The target was a transglycosylase from Bacillales, possibly a single domain of it.

Target sequence: MINLVCNEGCGQEFILISYGTEIVKDDVERVGFSCPHCGKVYTAYYQNSVTKQLQEELAALQRKLRRGISAKQADSLDKRIRKTKRKLAAAMDDLRKEVEAG

Starting nanobody, numbered sequentially along the chain: EVQLLESGGGLVQPGGSLRLSCAASGRTSLINAMGWFRQAPGKGREFVATINLITDASYYGDSVKGRFTISRDNSKNTAYLQMNSLRAEDTAVYYCAASPKLIIPANGERDYDYWGQGTQVTVSS

Backbone model:
Amino acid sequence: MINLVCNEGCGQEFILISYGTEIVKDDVERVGFSCPHCGKVYTAYYQNSVTKQLQEELAALQRKLRRGISAKQADSLDKRIRKTKRKLAAAMDDLRKEVEAG
Amino acid sequence: EVQLLESGGGLVQPGGSLRLSCAASGRTSLINAMGWFRQAPGKGREFVATINLITDASYYGDSVKGRFTISRDNSKNTAYLQMNSLRAEDTAVYYCAASPKLIIPANGERDYDYWGQGTQVTVSS
């Protein structure tokens, strides 16, 4: 739980319990929250099937690295994790620009 | 296993500036966000700032917004906190923290698995 101030709306404090998701078109979802007092919507990020798959891949790779593995396996996973982070960053940025432009 | 090493704390006059650094080492591929919390004497630990290491998105606590800036060095897993226009109420121990949280802002203590030892910042004339 997080105390927030509705800085872009009514200015009242509220408690954020969890982020919500909303379909905005096709397979594109907006992840965020709204102020319970005035309804102002705050967007944390957008996601689609591509970014979700990259997030799942990254999480799986990071879980594998947390387990005890050989140094050779760790080096290989580290390279894949860095590459997957770059792909995810690019995909999320492209999606945000697309959604916010249209 | 991730280790966090803080530096840059000290004594400064009101209105002055300080820059804190936090270097992450070990299995740094496991962390996706870095942030700062602070604790003044007799108070709970307060969120200060966080930066997502994938998106570079940053978020600030209300008491420091506009005065503090979090940034990072892409090549070194190092986060920085530039503190400007310092006030007496900014006096606290500042803690660096790192989070495995992937995308959603990591602005609660429970979101952070790794913590530094803290560095003292004292704002006093």

All structures and outcomes were computed rather than measured, with each mutation's effect inferred from the predicted interface.

As I read the prediction, I104Y was a non-event for binding. In the binder's CDR3, isoleucine had rested against target Tyr19, whereas tyrosine lay against Tyr45. Binder Leu102 and Pro105 gained packing, but Arg27 lost a hydrogen bond. These exchanges may have cancelled out, and the starting design remained the incumbent.

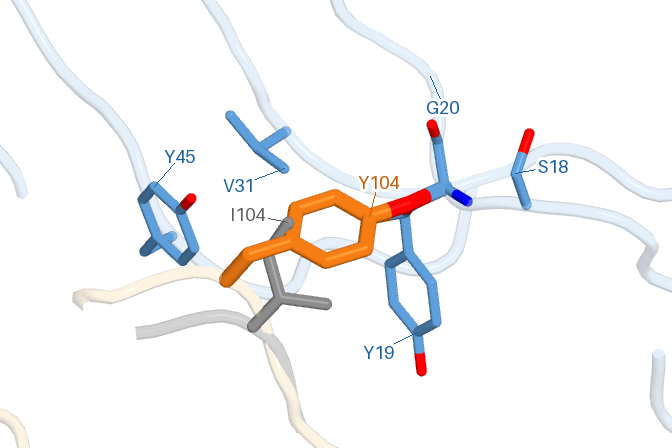
I104Y near target Tyr19 and Tyr45, with the old side chain gray, the new one orange and target residues blue. Dashes in these pictures mark polar contacts in a single prediction; a bond that most other predictions lack is treated as absent in the text.

Against the incumbent, N107I won on predicted binding and was kept. This CDR3 position touched target Ile2 both before and after. Replacing a polar amide with a hydrocarbon side chain probably gave that nonpolar residue a more suitable partner.

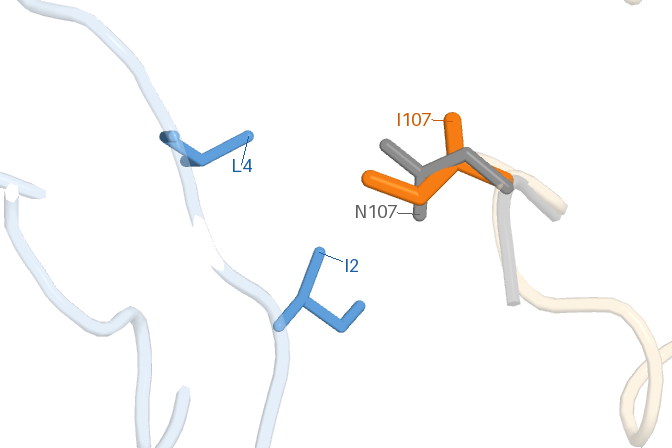
N107I beside target Ile2 and Leu4.

Once I104F was introduced, the nanobody became a weaker binder in the model. The incumbent's Ile104 packed against target Tyr19 and Tyr45, but phenylalanine only grazed Tyr19 and Ala44, and neighbouring Ile103 lost its hold on target Tyr45 and Met92. Since tyrosine had been tolerated, albeit before N107I, ring size alone was an unlikely explanation. Isoleucine stayed.

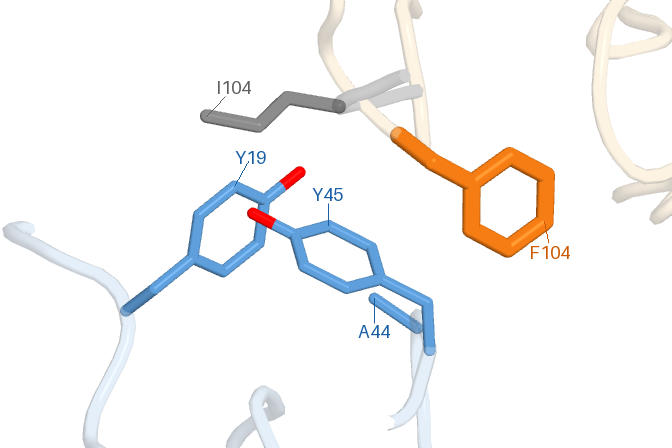
I104F with target Tyr19, Ala44 and Tyr45.

I103L could be thought of as a predicted upgrade to binding, and it became the incumbent. Both isomers contacted target Tyr45, Gln55 and Met92 from CDR3. Moving the branch away from the backbone may have eased the fit, though the contacts themselves did not explain the gain.

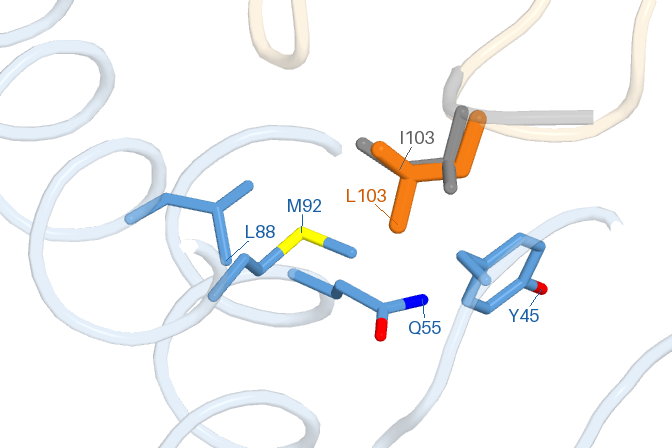
I103L among target Tyr45, Gln55, Leu88 and Met92.

Predicted affinity following P100L was about level with the incumbent's. Proline in CDR3 had hardly reached target Arg66, while leucine packed against it, and the backbone of binder Leu30 gained a hydrogen bond to target Gln62. The extra contact brought no clear benefit, so the mutant was set aside.

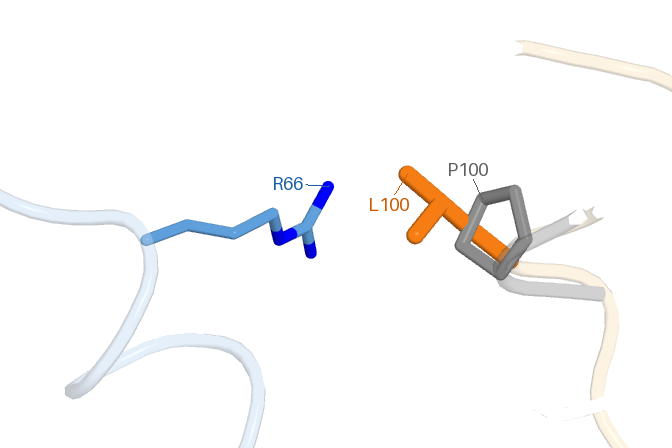
P100L next to target Arg66.

For modelled binding, N52F was very harmful and was dropped. Neither asparagine nor phenylalanine at this CDR2 position made steady contact with the target, and binder Pro105 lost its packing on target Ala44. The ring may have disturbed the nearby loops without finding a partner, but the contacts gave little explanation for so large a loss.

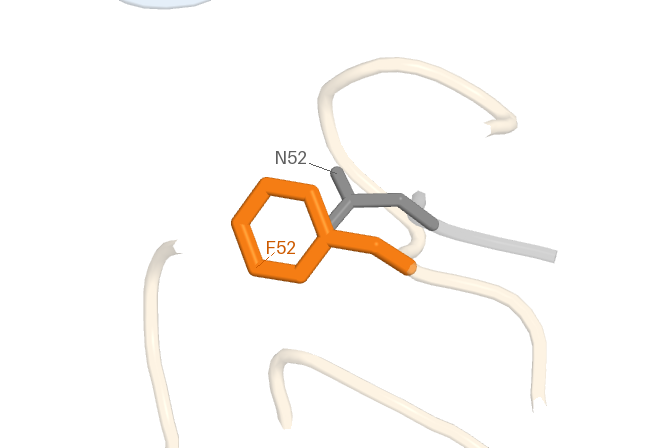
N52F, with no target residue close enough to be drawn.

To my eye, I107V left predicted binding much as it was. Valine still packed on target Ile2, suggesting that nonpolar character mattered more at this CDR3 position than one extra carbon. The incumbent kept its isoleucine.

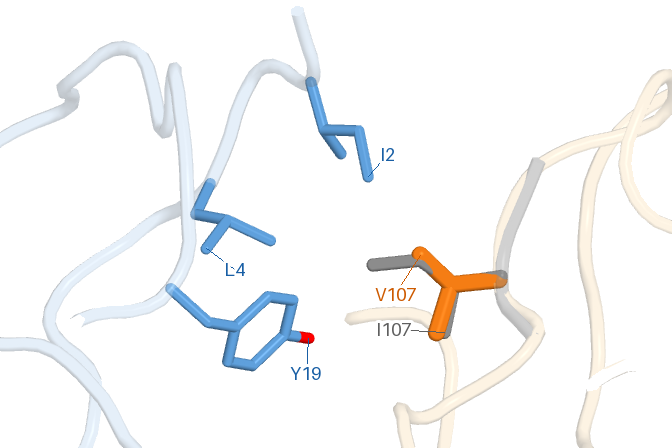
I107V with target Ile2, Leu4 and Tyr19.

Set against the incumbent, N52F+P100L+L103Y came out ahead on predicted binding, and all three mutations were carried forward. Binder Phe52 now packed on target Tyr45, and Leu100 on Arg66. Tyr103 kept leucine's contact with target Gln55, gave up packing on Tyr45 and Met92, reached Ala59 and hydrogen-bonded to Tyr45 through its backbone. Elsewhere, framework Phe47 met target Ile2, and binder Arg27 traded a salt bridge with Asp75 for a hydrogen bond to the Leu65 backbone.

Alone, N52F had been very harmful and P100L neutral. Perhaps the change at 103 opened a place for Phe52 against target Tyr45, but L103Y was never tested separately, so the gain belonged to the combination.

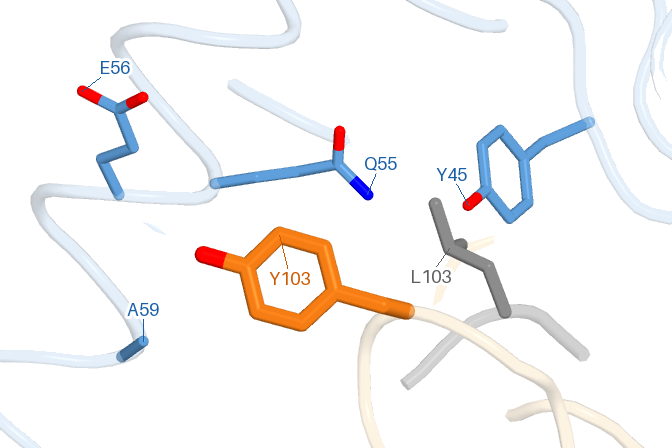
L103Y near target Tyr45, Gln55, Glu56 and Ala59, with the old binder laid onto the new pose.

With F52N+P105I+G108S introduced, the nanobody was predicted to be a far weaker binder, and the incumbent stood. Asn52 lost the ring's contact with target Tyr45. In CDR3, Ile105 kept proline's contacts with target Tyr19 and Ala44 but exchanged Tyr45 for Phe33, while Ser108 packed on Ile2, which glycine had only brushed. Binder Phe47 and Thr55 also lost contacts. Losing aromatic packing or proline's rigidity could have hurt, but no single mutation could be blamed.

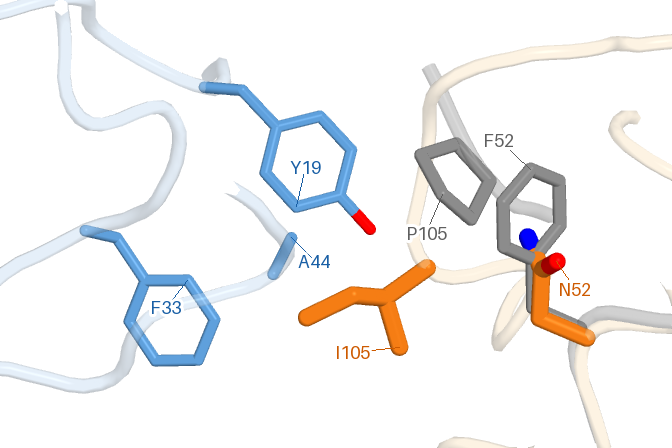
P105I and F52N with target Tyr19, Phe33 and Ala44, the old binder laid onto the new pose.

T55M was best thought of as a steep downgrade to predicted binding and was discarded. In CDR2, threonine had packed on target Tyr45 and Met92 while hydrogen-bonding to the Ala44 backbone. Methionine kept the packing but had no hydroxyl to make that bond. Hydrogen bonds from binder Arg27 and Leu30 also vanished, suggesting that the small polar residue helped position the wider interface.

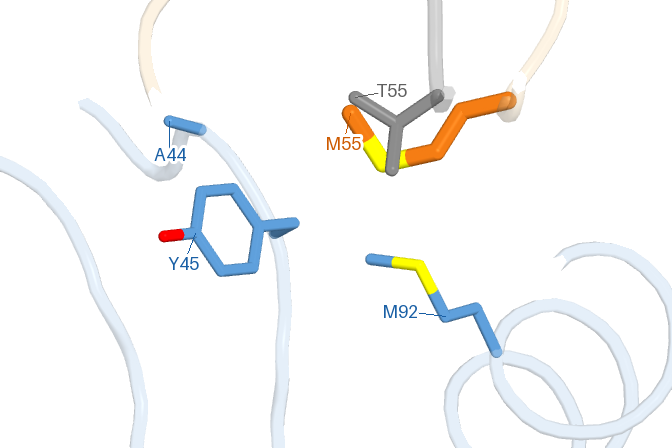
T55M beside target Ala44, Tyr45 and Met92.

Relative to the incumbent, computed affinity following Y59N fell sharply. This CDR2 tyrosine had packed on target Phe33 and Tyr42 and hydrogen-bonded to the backbone of Thr43 and Ala44. Asparagine merely brushed Tyr19, and binder Tyr60 lost its backbone pairing with target Val5. The short amide apparently could replace neither the ring's surface nor its reach, so tyrosine stayed.

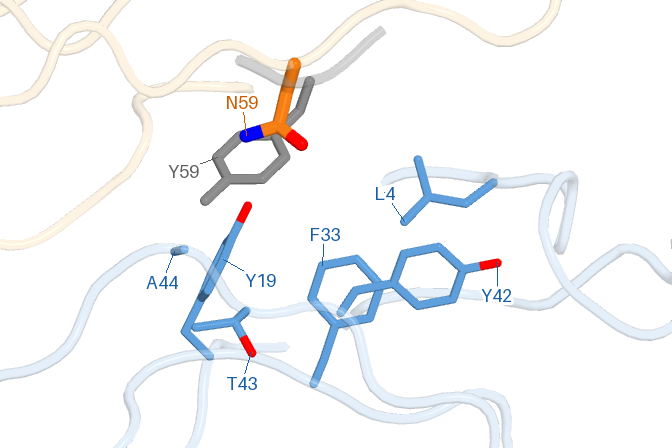
Y59N with target Phe33, Tyr42, Thr43 and Ala44.

For predicted binding, L100F+L102F+Y103W was severely harmful and went no further. In CDR3, Phe100 still touched target Arg66, but Phe102 exchanged Leu58 and Ala59 for Leu88 and Met92. Trp103 moved to target Tyr19, abandoning Gln55, Ala59 and the hydrogen bond to Tyr45. Binder Thr55 lost its bond to target Ala44 too. Together, the larger side chains probably forced the loop into a poorer fit.

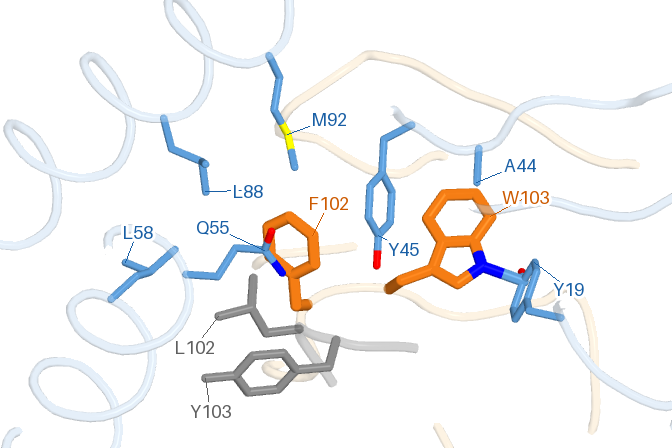
L102F and Y103W among target Tyr19, Tyr45, Gln55, Leu58, Leu88 and Met92.

The way I saw it, L30E+I31V+F52L was a large predicted loss for binding, leaving the incumbent in place. In CDR1, Leu30 had packed on target Gln62, Leu65 and Arg66. Glutamate scarcely touched them, despite arginine's opposite charge, and the backbone bond to Gln62 disappeared. Val31 preserved its backbone bond to target Lys85, while Leu52 only grazed Ala44 and Tyr45. Lost packing at 30 and 52 was a plausible cause, though their shares were inseparable.

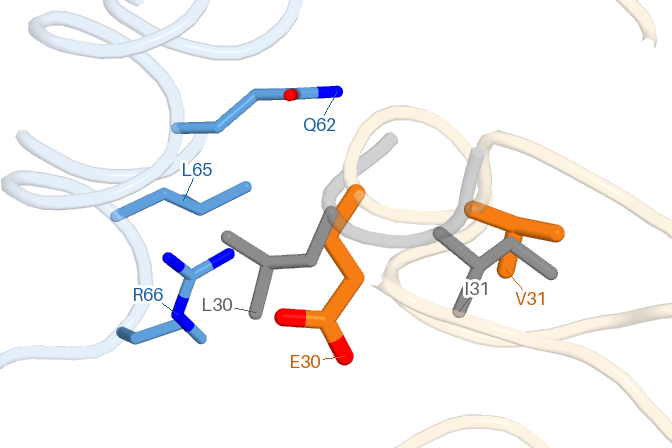
L30E and I31V near target Gln62, Leu65 and Arg66.

Against the incumbent, A57V lost heavily on modelled binding and was rejected. Alanine in CDR2 had sat against target Ala44, yet the larger valine hardly touched it. Binder Thr55 lost both its hydrogen bond to that residue and its packing on Tyr45. The branched side chain likely held the loop away from the target's strand.

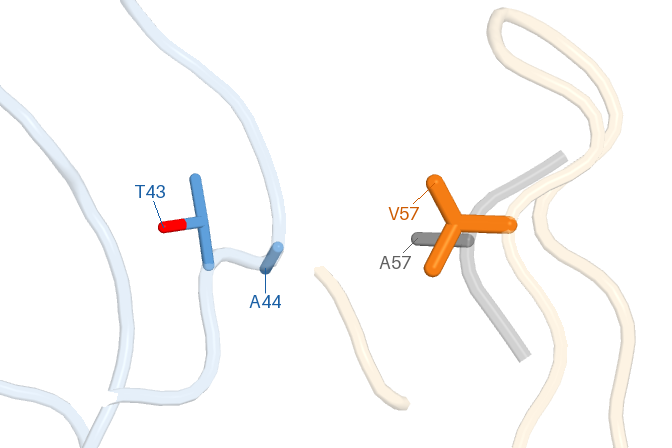
A57V next to target Thr43 and Ala44.

Once I54E was made, the nanobody became a far weaker binder by prediction, so isoleucine was retained. From CDR2 it had packed against Lys85, Leu88 and Ala89 on a target helix. The mutant could not be placed reliably, leaving no new contacts to interpret. A charge presumably suited this largely nonpolar patch poorly, even with a lysine nearby.

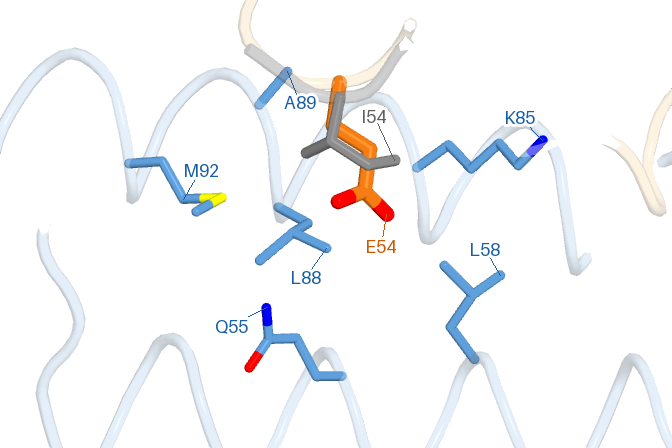
I54E with target Lys85, Leu88, Ala89 and Met92.

S29N amounted to a downgrade to predicted binding and was not kept. Like serine, asparagine in CDR1 hydrogen-bonded to target Asp78, packed on Ile81 and made backbone bonds to Gln62 and Lys85. However, binder Leu30 lost its bond to target Gln62, and Pro105 its packing on Tyr45. The larger amide may have nudged the pose, since its own contacts did not explain the loss.

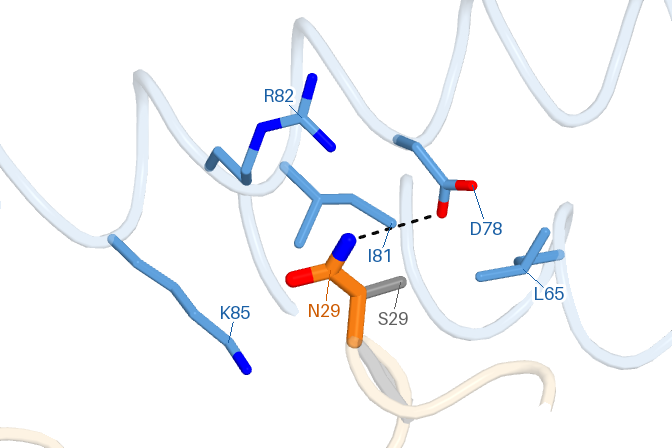
S29N among target Leu65, Asp78, Ile81 and Lys85.

The best design was the incumbent established by N52F+P100L+L103Y, differing from the start by N52F+P100L+I103Y+N107I. It was predicted to bind far better than the starting nanobody, with a confidently modelled interface.

Final sequence: EVQLLESGGGLVQPGGSLRLSCAASGRTSLINAMGWFRQAPGKGREFVATIFLITDASYYGDSVKGRFTISRDNSKNTAYLQMNSLRAEDTAVYYCAASLKLYIPAIGERDYDYWGQGTQVTVSS

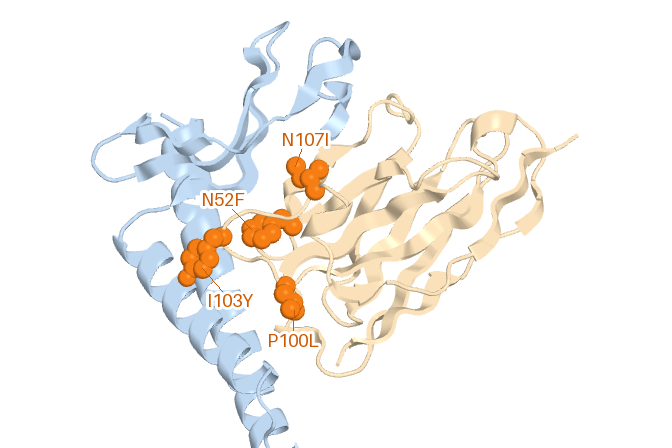
The final complex, with the target pale blue, the binder pale orange and the side chains that differ from the start as orange spheres.

The predictions favored a binder that gripped both the target's strands and its helices. Along the strands, they favored aromatic Tyr59 against target Phe33 and Tyr42, a small hydroxyl-bearing Thr55 and a compact Ala57 at target Ala44, and isoleucine or valine at 107 against target Ile2. Binder Phe52 found target Tyr45 in the company of Leu100 and Tyr103, while Ile104 and Pro105 covered target Tyr19.

On the helices, the predictions favored nonpolar Ile54 against target Leu88 and Ala89, and a small polar Ser29 at target Asp78. Binder Leu30 and Leu102 also supplied packing, though they were only changed in combinations. The changes to avoid were a negative charge at 54, shortening Tyr59, larger side chains at 29, 55 or 57, phenylalanine at 104 or on its own at 52, and enlarging 100, 102 and 103 together beyond their final residues.